A protein surface that mixes acidic, basic and nonpolar side chains poses a problem of matching: a partner must cover the nonpolar atoms while compensating any charged group it takes out of water. Here that surface is a largely helical site on a bacterial NIPSNAP domain-containing protein, and the binder is a 120-residue nanobody. Every structure and outcome described reflects a model's prediction rather than an experiment.

Target sequence: MAAAHLRIYTINKGQMDDWLDLFHNKLVPVLHEAGFKVPSSWVNELGTQFIWIRSCDKLEDIPKLEEKFYGSDWWQANVDFVRSHVAHREIVVMTSTGN

Starting binder sequence: QVQLVESGGGLVQAGGSLRLSCAASGFTDDVYLMAWYRQAPGKQRELVAAITLGGIASYADFVKGRFTISRGNAKNTVYLQMNSLSVEDTAVYYCATFDEGGPSWGKRYWGQGTQVTVSS

This is the structural model for those sequences.
Amino acid sequence: MAAAHLRIYTINKGQMDDWLDLFHNKLVPVLHEAGFKVPSSWVNELGTQFIWIRSCDKLEDIPKLEEKFYGSDWWQANVDFVRSHVAHREIVVMTSTGN
Amino acid sequence: QVQLVESGGGLVQAGGSLRLSCAASGFTDDVYLMAWYRQAPGKQRELVAAITLGGIASYADFVKGRFTISRGNAKNTVYLQMNSLSVEDTAVYYCATFDEGGPSWGKRYWGQGTQVTVSS
């Protein structure tokens, strides 16, 4: 059964463009290498929230994929820099209802 | 101050069992992902098992159903039940946390490790 997170980040004022560069050019490749999919990402109309889906094909793989991503050398070296862009996070853990 | 404390290691004969425990303190919220790693002499530290707050568990291929990771009733406590131990399981076992929330999100924290020695 496929699993996903809906991740809603409030981005610090004035940092959205820098965040989008960081996300697409650095984070997405590391997420893919860990085995996650990133099927979509969005910015709200006011430009204050970044909203994205992180998914994988099997729910039982989640802990291993999370360990690979969060335990990666890149993430561990850069987590403070990544977090410095994000004022607030809301995460909804989801499972698929079907395709 | 974050602190992870492992216990339950020791000397056991091949075919035997051990149960490792880890308690994590210093977190304001429940820790989302907890894991066990191991490191044998001269080897790199490797993942053994990981478990989410919701109880979803993953295992390294070498576990082959011999180990079970579980969350305890106490806050931020994880166990590793190890059965059918062999000499190849001899290592220092480390507890680790990966927080998704609070001020520590995304950082990995390590325990001091507990020695497991399997004699033939």
């Amino acid at each position: 059964m496929a699993a996903a997170h809906l991740r809603i980040y409030t981005i610090n004022k004035g940092q959205m463009d820098d965040w989008l560069d960081l996300f697409h050019n650095k984070l997405v490749p590391v997420l893919h290498e860990a085995g996650f999919k990133v099927p979509s990402s969005w910015v709200n109309e006011l430009g204050t929230q970044f909203i994205w889906i992180r998914s994988c094909d099997k729910l039982e793989d989640i802990p291993k994929l999370e360990e690979k991503f969060y335990g990666s050398d890149w993430w561990q070296a850069n987590v403070d820099f990544v977090r410095s862009h994000v004022a607030h996070r809301e995460i909804v853990v989801m499972t698929s209802t079907g395709n | 101050q974050v602190q992870l404390v492992e216990s339950g290691g020791g000397l056991v004969q091949a075919g035997g069992s051990l149960r490792l425990s880890c308690a994590a303190s210093g977190f304001t919220d429940d820790v989302y992902l907890m894991a066990w790693y191991r490191q044998a002499p001269g080897k790199q530290r490797e993942l053994v098992a990981a478990i989410t707050l919701g109880g979803i568990a993953s295992y390294a291929d070498f576990v082959k159903g011999r180990f079970t990771i579980s969350r305890g009733n106490a806050k931020n406590t994880v166990y590793l039940q190890m059965n059918s131990l062999s000499v190849e399981d001899t290592a220092v076992y480390y507890c680790a946390t990966f927080d998704e929330g609070g001020p520590s999100w995304g950082k990995r924290y390590w325990g001091q490790g507990t020695q497991v020695t399997v004699s033939s």

Residues are numbered sequentially along each chain, not by an antibody scheme. The binder's CDR1 and CDR2 loops and nearby framework meet the target around Pro63, Lys64, Glu66 and Glu67, while CDR3 reaches across to target Tyr70, Trp75, Arg83 and Arg89. Each trial alters the parent sequence, meaning the best design so far, and is judged against it.

Trial 1 makes the change E100Y in CDR3, and the predicted consequence is preserved binding. Binder Glu100 forms salt bridges with target Arg7 and Arg89 and a hydrogen bond to Tyr70, but lies near the like charge of Glu66. Tyrosine gives up both the attractions and the repulsion, keeping the packing against target Tyr70 and the backbone hydrogen bond to Arg89. Losses and gains may cancel, and the change is not kept.

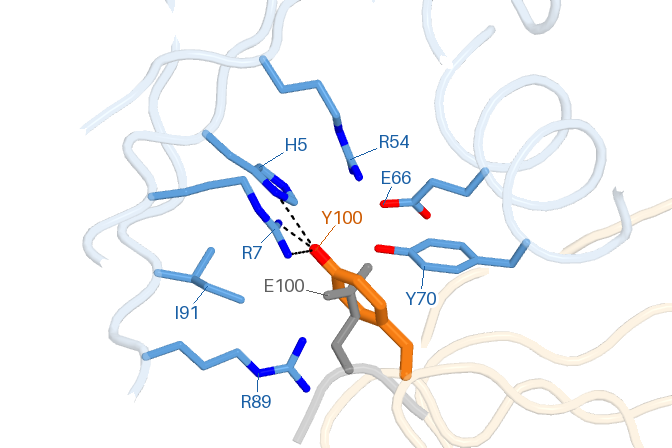
E100Y, with the old side chain in gray, the new one in orange, and target residues including Arg7, Glu66, Tyr70 and Arg89 in blue. Throughout, dashed lines are the polar contacts of just the one model drawn; the text counts only contacts that most of the models share.

In trial 2, what G106H in CDR3 does to predicted binding is reduce it. The backbone of binder Gly106 hydrogen-bonds to target Trp75 and Gln76. The variant cannot be placed reliably, so its contacts are unknown, and crowding by the added side chain is only a possibility. Glycine stays.

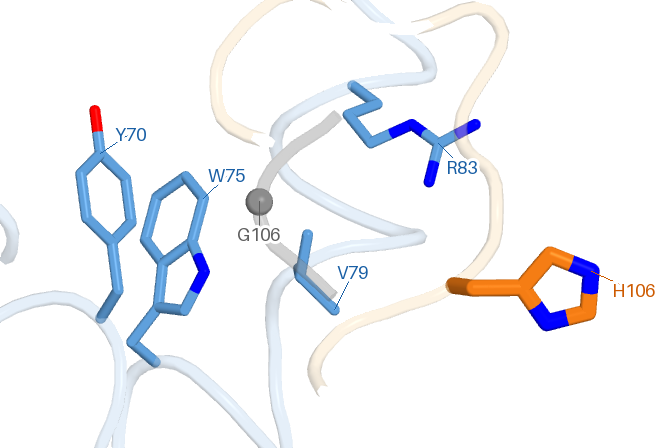
G106H, laid onto the parent's pose, with target Tyr70, Trp75, Val79 and Arg83.

With E100L, in trial 3, the binder is predicted to hold the target more firmly. Leucine trades the glutamate's polar contacts for packing against target Glu66 and Tyr70. Elsewhere, the backbone of binder Gly102 gains a hydrogen bond to target Arg89, while binder Lys107 loses its salt bridge to target Asp80. Since tyrosine also removes the charge but brings no benefit, leucine's size and shape probably matter. E100L enters the parent sequence.

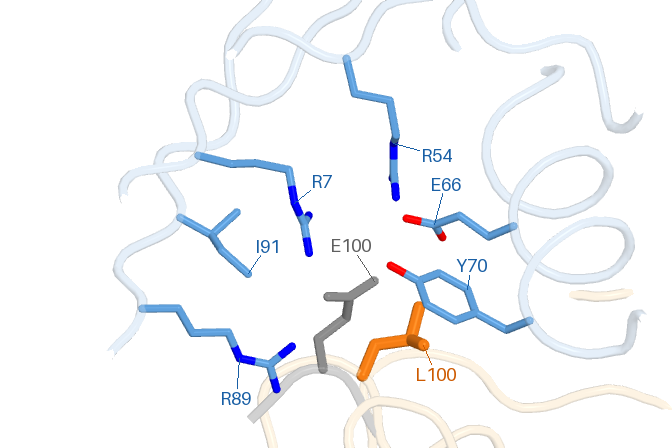
E100L, with target Arg7, Glu66, Tyr70 and Arg89.

After W105V in CDR3, trial 4, the modelled binder holds on about as tightly as the parent sequence does. Binder Trp105 lies against target Trp75, Arg83, Val86 and Arg89, whereas valine reaches only Arg83. Binder Tyr32 gains a hydrogen bond to target Glu66, but the contacts do not readily explain why losing so much packing costs nothing apparent. Tryptophan is retained.

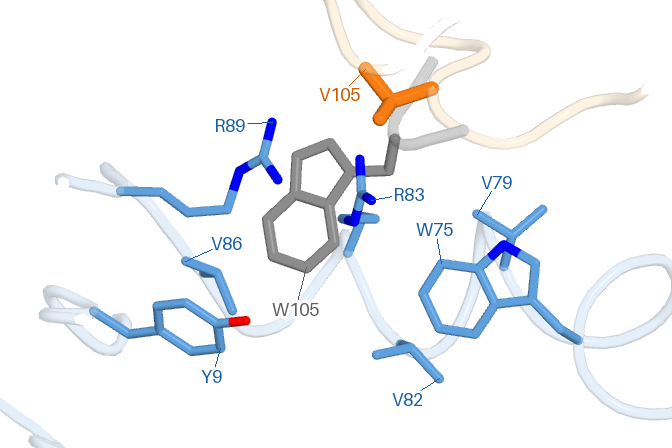
W105V, with target Trp75, Arg83, Val86 and Arg89.

With the parent sequence as the baseline, G101S in trial 5 leaves predicted affinity about level. Both glycine and serine at this CDR3 position only graze target Arg89. Polar contacts appear elsewhere, including the salt bridge from binder Lys107 to target Asp80, without evident benefit. The change is set aside.

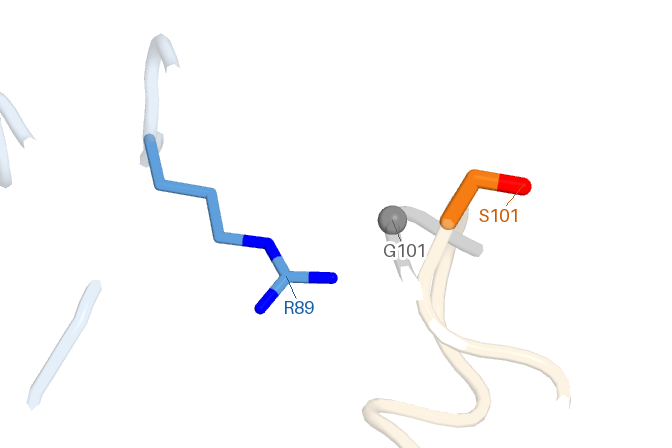
G101S, with target Arg89.

Trial 6 introduces S58Y in CDR2, and the computed consequence is weakened binding. Binder Ser58 hydrogen-bonds to the backbone of target Glu60 and Lys64. Tyrosine still rests on target Pro63 and Lys64 but loses those bonds, presumably because its hydroxyl lies too far out to replace serine's. Serine stays.

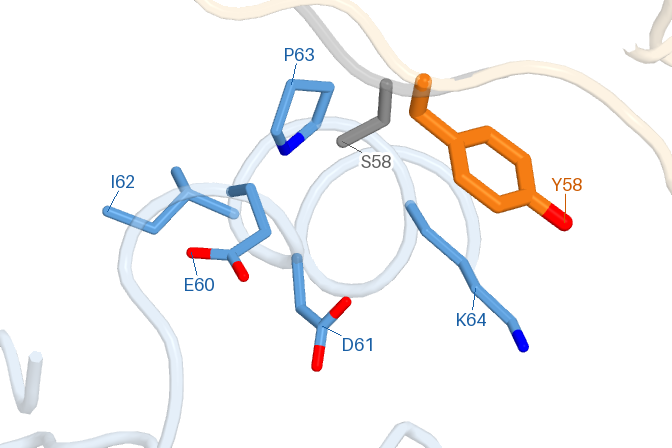
S58Y, with target Glu60, Pro63 and Lys64.

In trial 7, the effect of T52I in CDR2 is to improve predicted binding. Both residues touch target Pro63, but isoleucine keeps threonine's branched shape while replacing its hydroxyl with hydrocarbon, probably a better match for the proline ring. Binder Tyr32, Ala35 and Leu47 also gain contacts with target Glu66, Glu67 and Lys64, respectively, although CDR3 loses some. T52I is carried forward.

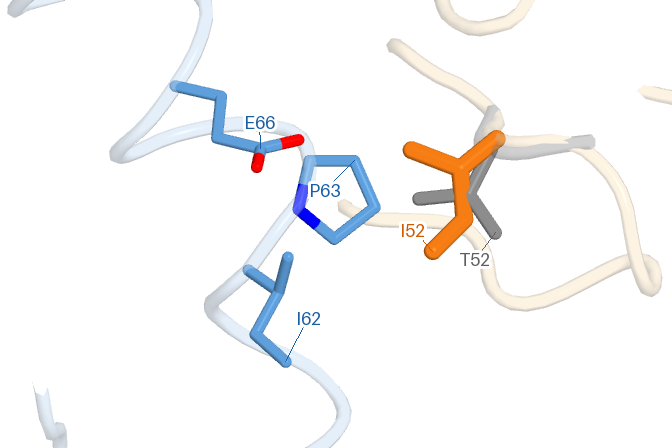
T52I, with target Ile62, Pro63 and Glu66.

With L33Y in CDR1, trial 8, the binder is expected to hold the target less firmly. Like leucine, tyrosine contacts target Pro63, Glu66 and Glu67, and it adds a hydrogen bond to Glu67. However, binder Ala35, Leu47 and Ala50 all lose packing against that helix, suggesting that the larger ring disturbs its neighbors' fit. Leucine remains.

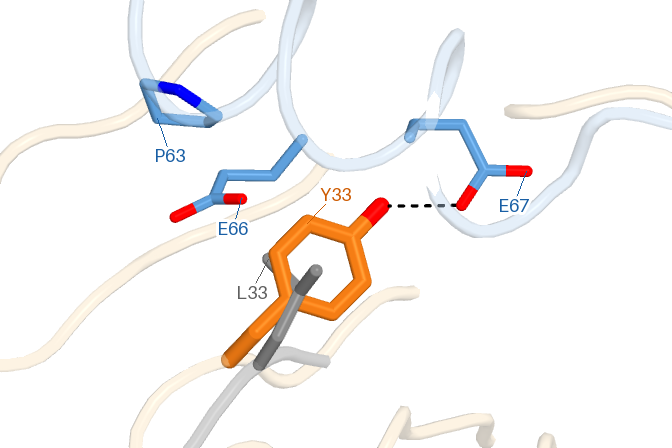
L33Y, with target Pro63, Glu66 and Glu67.

After F98I+K107Y in CDR3, trial 9, the binder is predicted to hold on more tightly than the parent sequence does. Binder Phe98 touches target Glu67, Tyr70 and Gly71, and isoleucine keeps only Tyr70. Binder Lys107 by now has no stable contact, whereas tyrosine lies against target Val79 and Asp80 and hydrogen-bonds to the latter. That ring and hydroxyl plausibly suit a mixed patch, but neither change is tested alone, so the credit belongs to the pair. Both are kept.

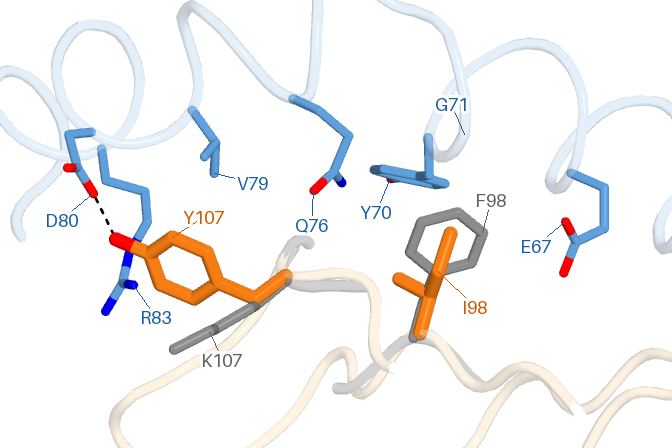
F98I+K107Y, with target Glu67, Tyr70, Val79 and Asp80.

Relative to the parent sequence, G106D in trial 10 lowers predicted affinity. Aspartate gains a salt bridge to target Arg83 and presses against Trp75, but glycine's backbone hydrogen bond to Trp75 disappears, as does the one from binder Leu100 to target Arg89. Taken with the histidine result, this suggests that the loop needs glycine's small size or conformational freedom. The change is dropped.

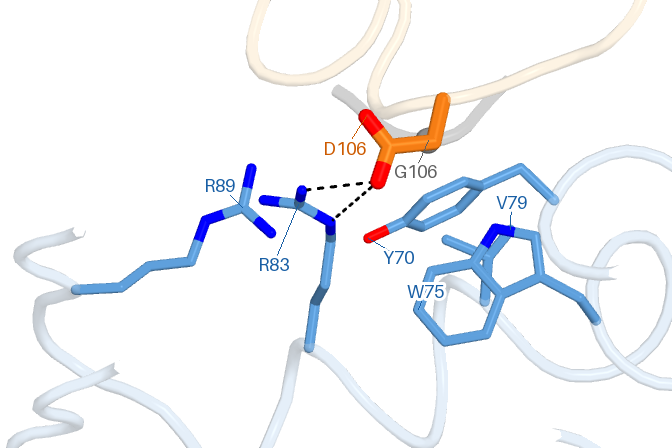
G106D, with target Trp75, Arg83 and Arg89.

Trial 11 makes I56V in CDR2, with essentially preserved binding as the modelled consequence. Isoleucine touches target Leu59 and Pro63, while valine touches Glu60 and Pro63. Either branched side chain seems adequate to cover the proline, and the parent sequence is unchanged.

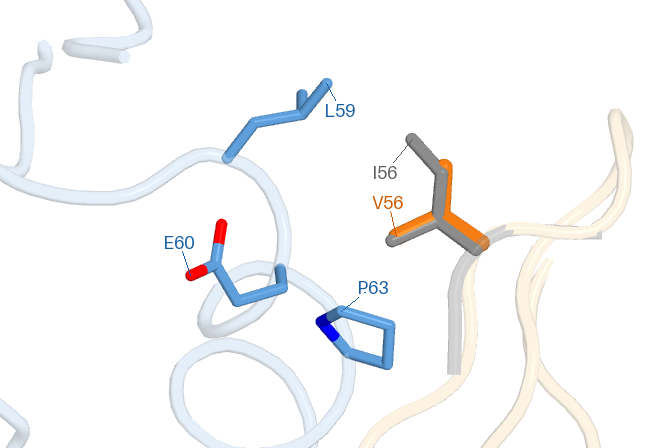
I56V, with target Leu59, Glu60 and Pro63.

In trial 12, what S58R+Y107R does to predicted binding is reduce it sharply. Binder Arg58 loses serine's hydrogen bonds to the target backbone and brings a positive charge near target Lys64. Binder Arg107 gives up tyrosine's contacts with target Val79 and Asp80 and merely brushes Gln76. Either change could be costly, and their shares cannot be separated. Neither is kept.

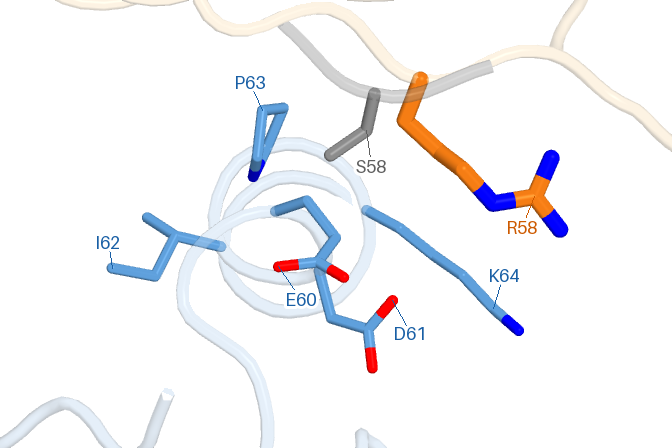
S58R, with target Glu60, Pro63 and Lys64.

With P103D in CDR3, trial 13, the modelled binder holds the target more firmly. Aspartate, like proline, bonds to target Arg83 through its backbone, and no salt bridge appears. The gains are nearby: the backbones of binder Gly102 and Ser104 hydrogen-bond to target Arg89 in place of binder Leu100, and that of binder Trp105 bonds to target Trp75. Releasing proline's constraint, or adding negative charge near arginines, may help the loop settle. P103D joins the parent sequence.

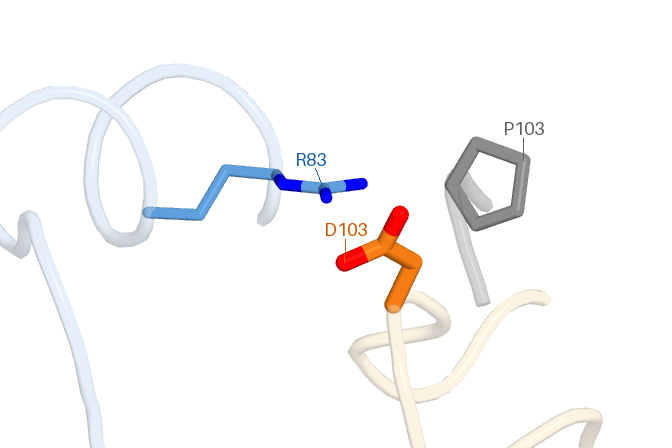
P103D, with target Arg83.

After W105F, in trial 14, the binder is expected to hold on more loosely than the parent sequence does. Phenylalanine keeps contact with target Arg83 and Arg89 but loses Trp75 and Val86. Size alone cannot be the reason, since the smaller valine is tolerated in trial 4. The intervening changes may have made the loop more dependent on tryptophan, which stays.

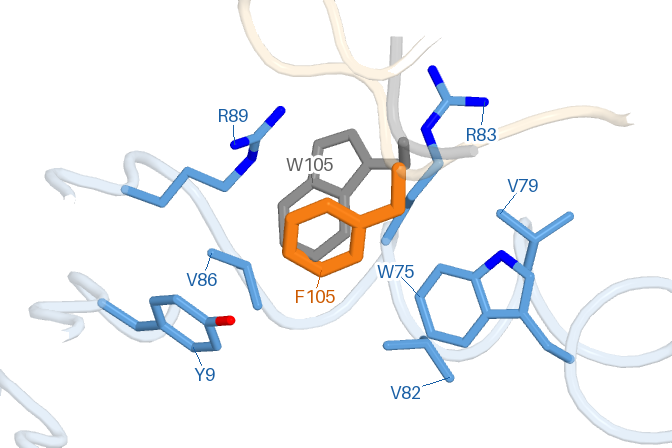
W105F, with target Trp75, Arg83, Val86 and Arg89.

Against the same baseline, R108Y in trial 15 greatly lowers computed affinity. Binder Arg108, in CDR3, forms a salt bridge with target Glu67 and meets Gln76 through packing and a backbone hydrogen bond. Tyrosine hydrogen-bonds to target Glu67 and shifts onto Tyr70 and Gly71, while binder Gly102 and Ser104 release target Arg89. The lost charge pair and rearranged loop probably both contribute. Arginine is retained.

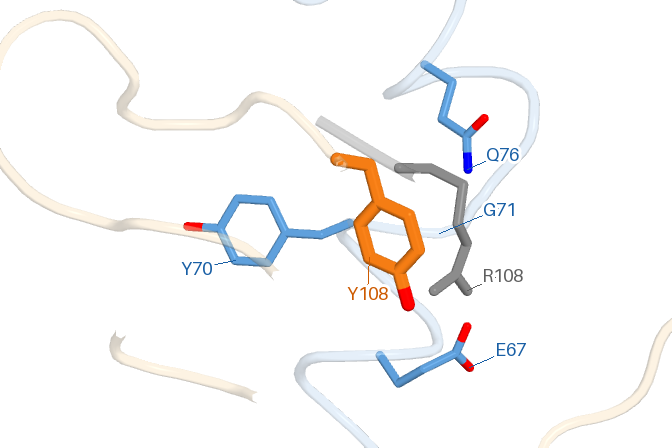
R108Y, with target Glu67, Tyr70, Gly71 and Gln76.

Trial 16 makes D103L, and the predicted consequence is weakened binding. Leucine scarcely reaches target Arg83, and the backbone hydrogen bonds gained in trial 13 vanish. Removing proline therefore seems insufficient, and aspartate's polarity or charge probably supports the loop's arrangement. Aspartate stays.

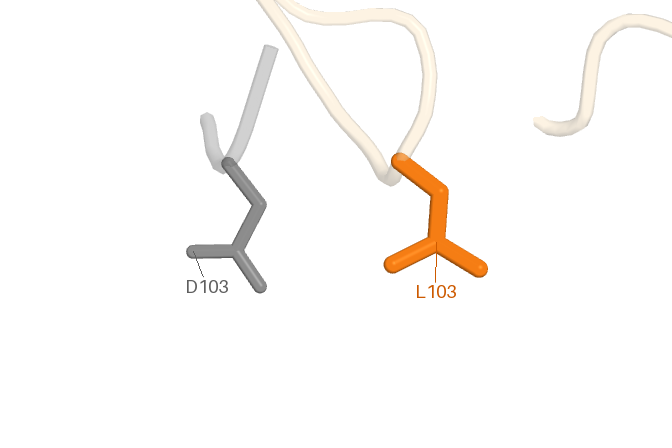
D103L, with the parent binder laid onto the new pose and no target residue near enough to be drawn.

In trial 17, the effect of L33F+I51V is to reduce predicted binding greatly. Binder Phe33 loses leucine's contact with target Glu66, and Val51 in CDR2 loses isoleucine's marginal contact with target Pro63. Binder Ala35, Leu47 and Ala50 shed the same packing as with L33Y. This hints again at a poorly accommodated ring, though a contribution from I51V cannot be excluded. Both changes are discarded.

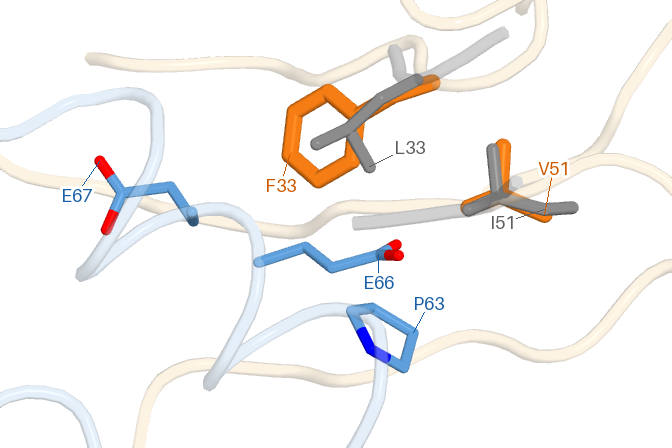
L33F+I51V, with target Pro63, Glu66 and Glu67.

With Y59W+W105E, in trial 18, the binder is predicted to hold the target far less firmly. Either aromatic residue at CDR2 position 59 only skims target Lys64. Binder Glu105 forms salt bridges with target Arg83 and Arg89 but abandons Trp75 and Val86, and binder Asp103 and Ser104 lose their backbone hydrogen bonds. The new charge pairs may not repay those losses and the cost of dehydrating a carboxylate, but the two changes are not separated. Neither is adopted.

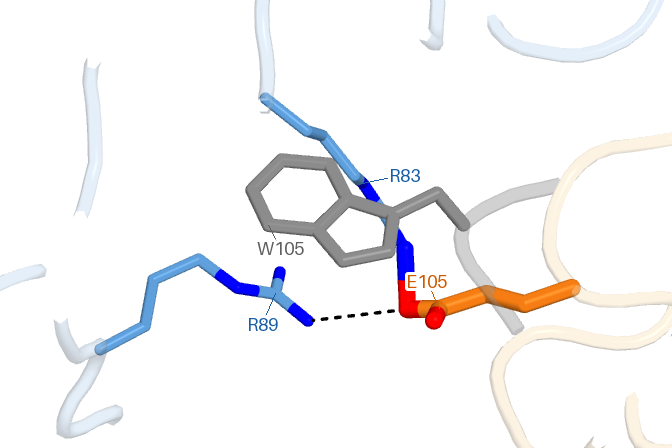
W105E, with the parent binder laid onto the new pose beside target Arg83 and Arg89.

The best design is that of trial 13, which carries T52I+F98I+E100L+P103D+K107Y. It is predicted to bind far better than the starting nanobody, and its interface is modelled with confidence.

Final binder sequence: QVQLVESGGGLVQAGGSLRLSCAASGFTDDVYLMAWYRQAPGKQRELVAAIILGGIASYADFVKGRFTISRGNAKNTVYLQMNSLSVEDTAVYYCATIDLGGDSWGYRYWGQGTQVTVSS

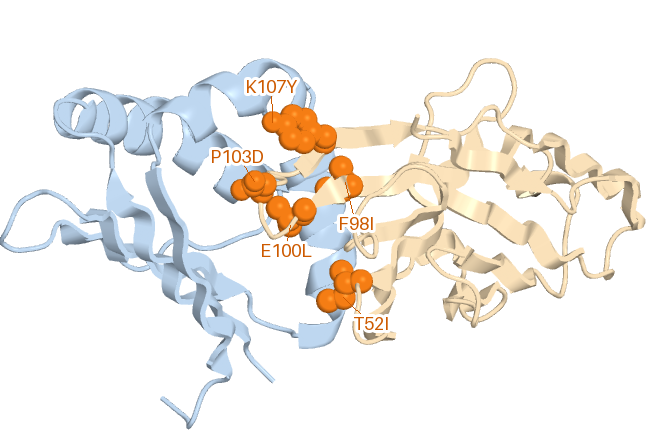
The whole final complex, with the target in pale blue, the binder in pale orange, and side chains that differ from the start as orange spheres.

Along the target helix bearing Pro63 and Glu67, the predictions favor aliphatic side chains at binder positions 33, 52 and 56, with either isoleucine or valine serving at 56. They also favor a small hydrogen-bonding serine at binder position 58, facing the target backbone, and binder Arg108 opposite target Glu67.

Elsewhere in CDR3, they favor Leu100 against target Tyr70, and Ile98 together with Tyr107, which in the final model covers target Val79 and hydrogen-bonds to Asp80 and Arg83. Binder Asp103 and Gly106 appear to support the loop's backbone hydrogen bonds, and Trp105 is preferred in the final loop, where it spans target Trp75, Arg83, Val86 and Arg89.

The predictions disfavor aromatic rings at binder position 33, bulk at 58, leucine at 103, histidine or aspartate at 106, and tyrosine at 108. For all the charge on this site, they do not favor adding a salt bridge at the expense of close packing and backbone hydrogen bonds.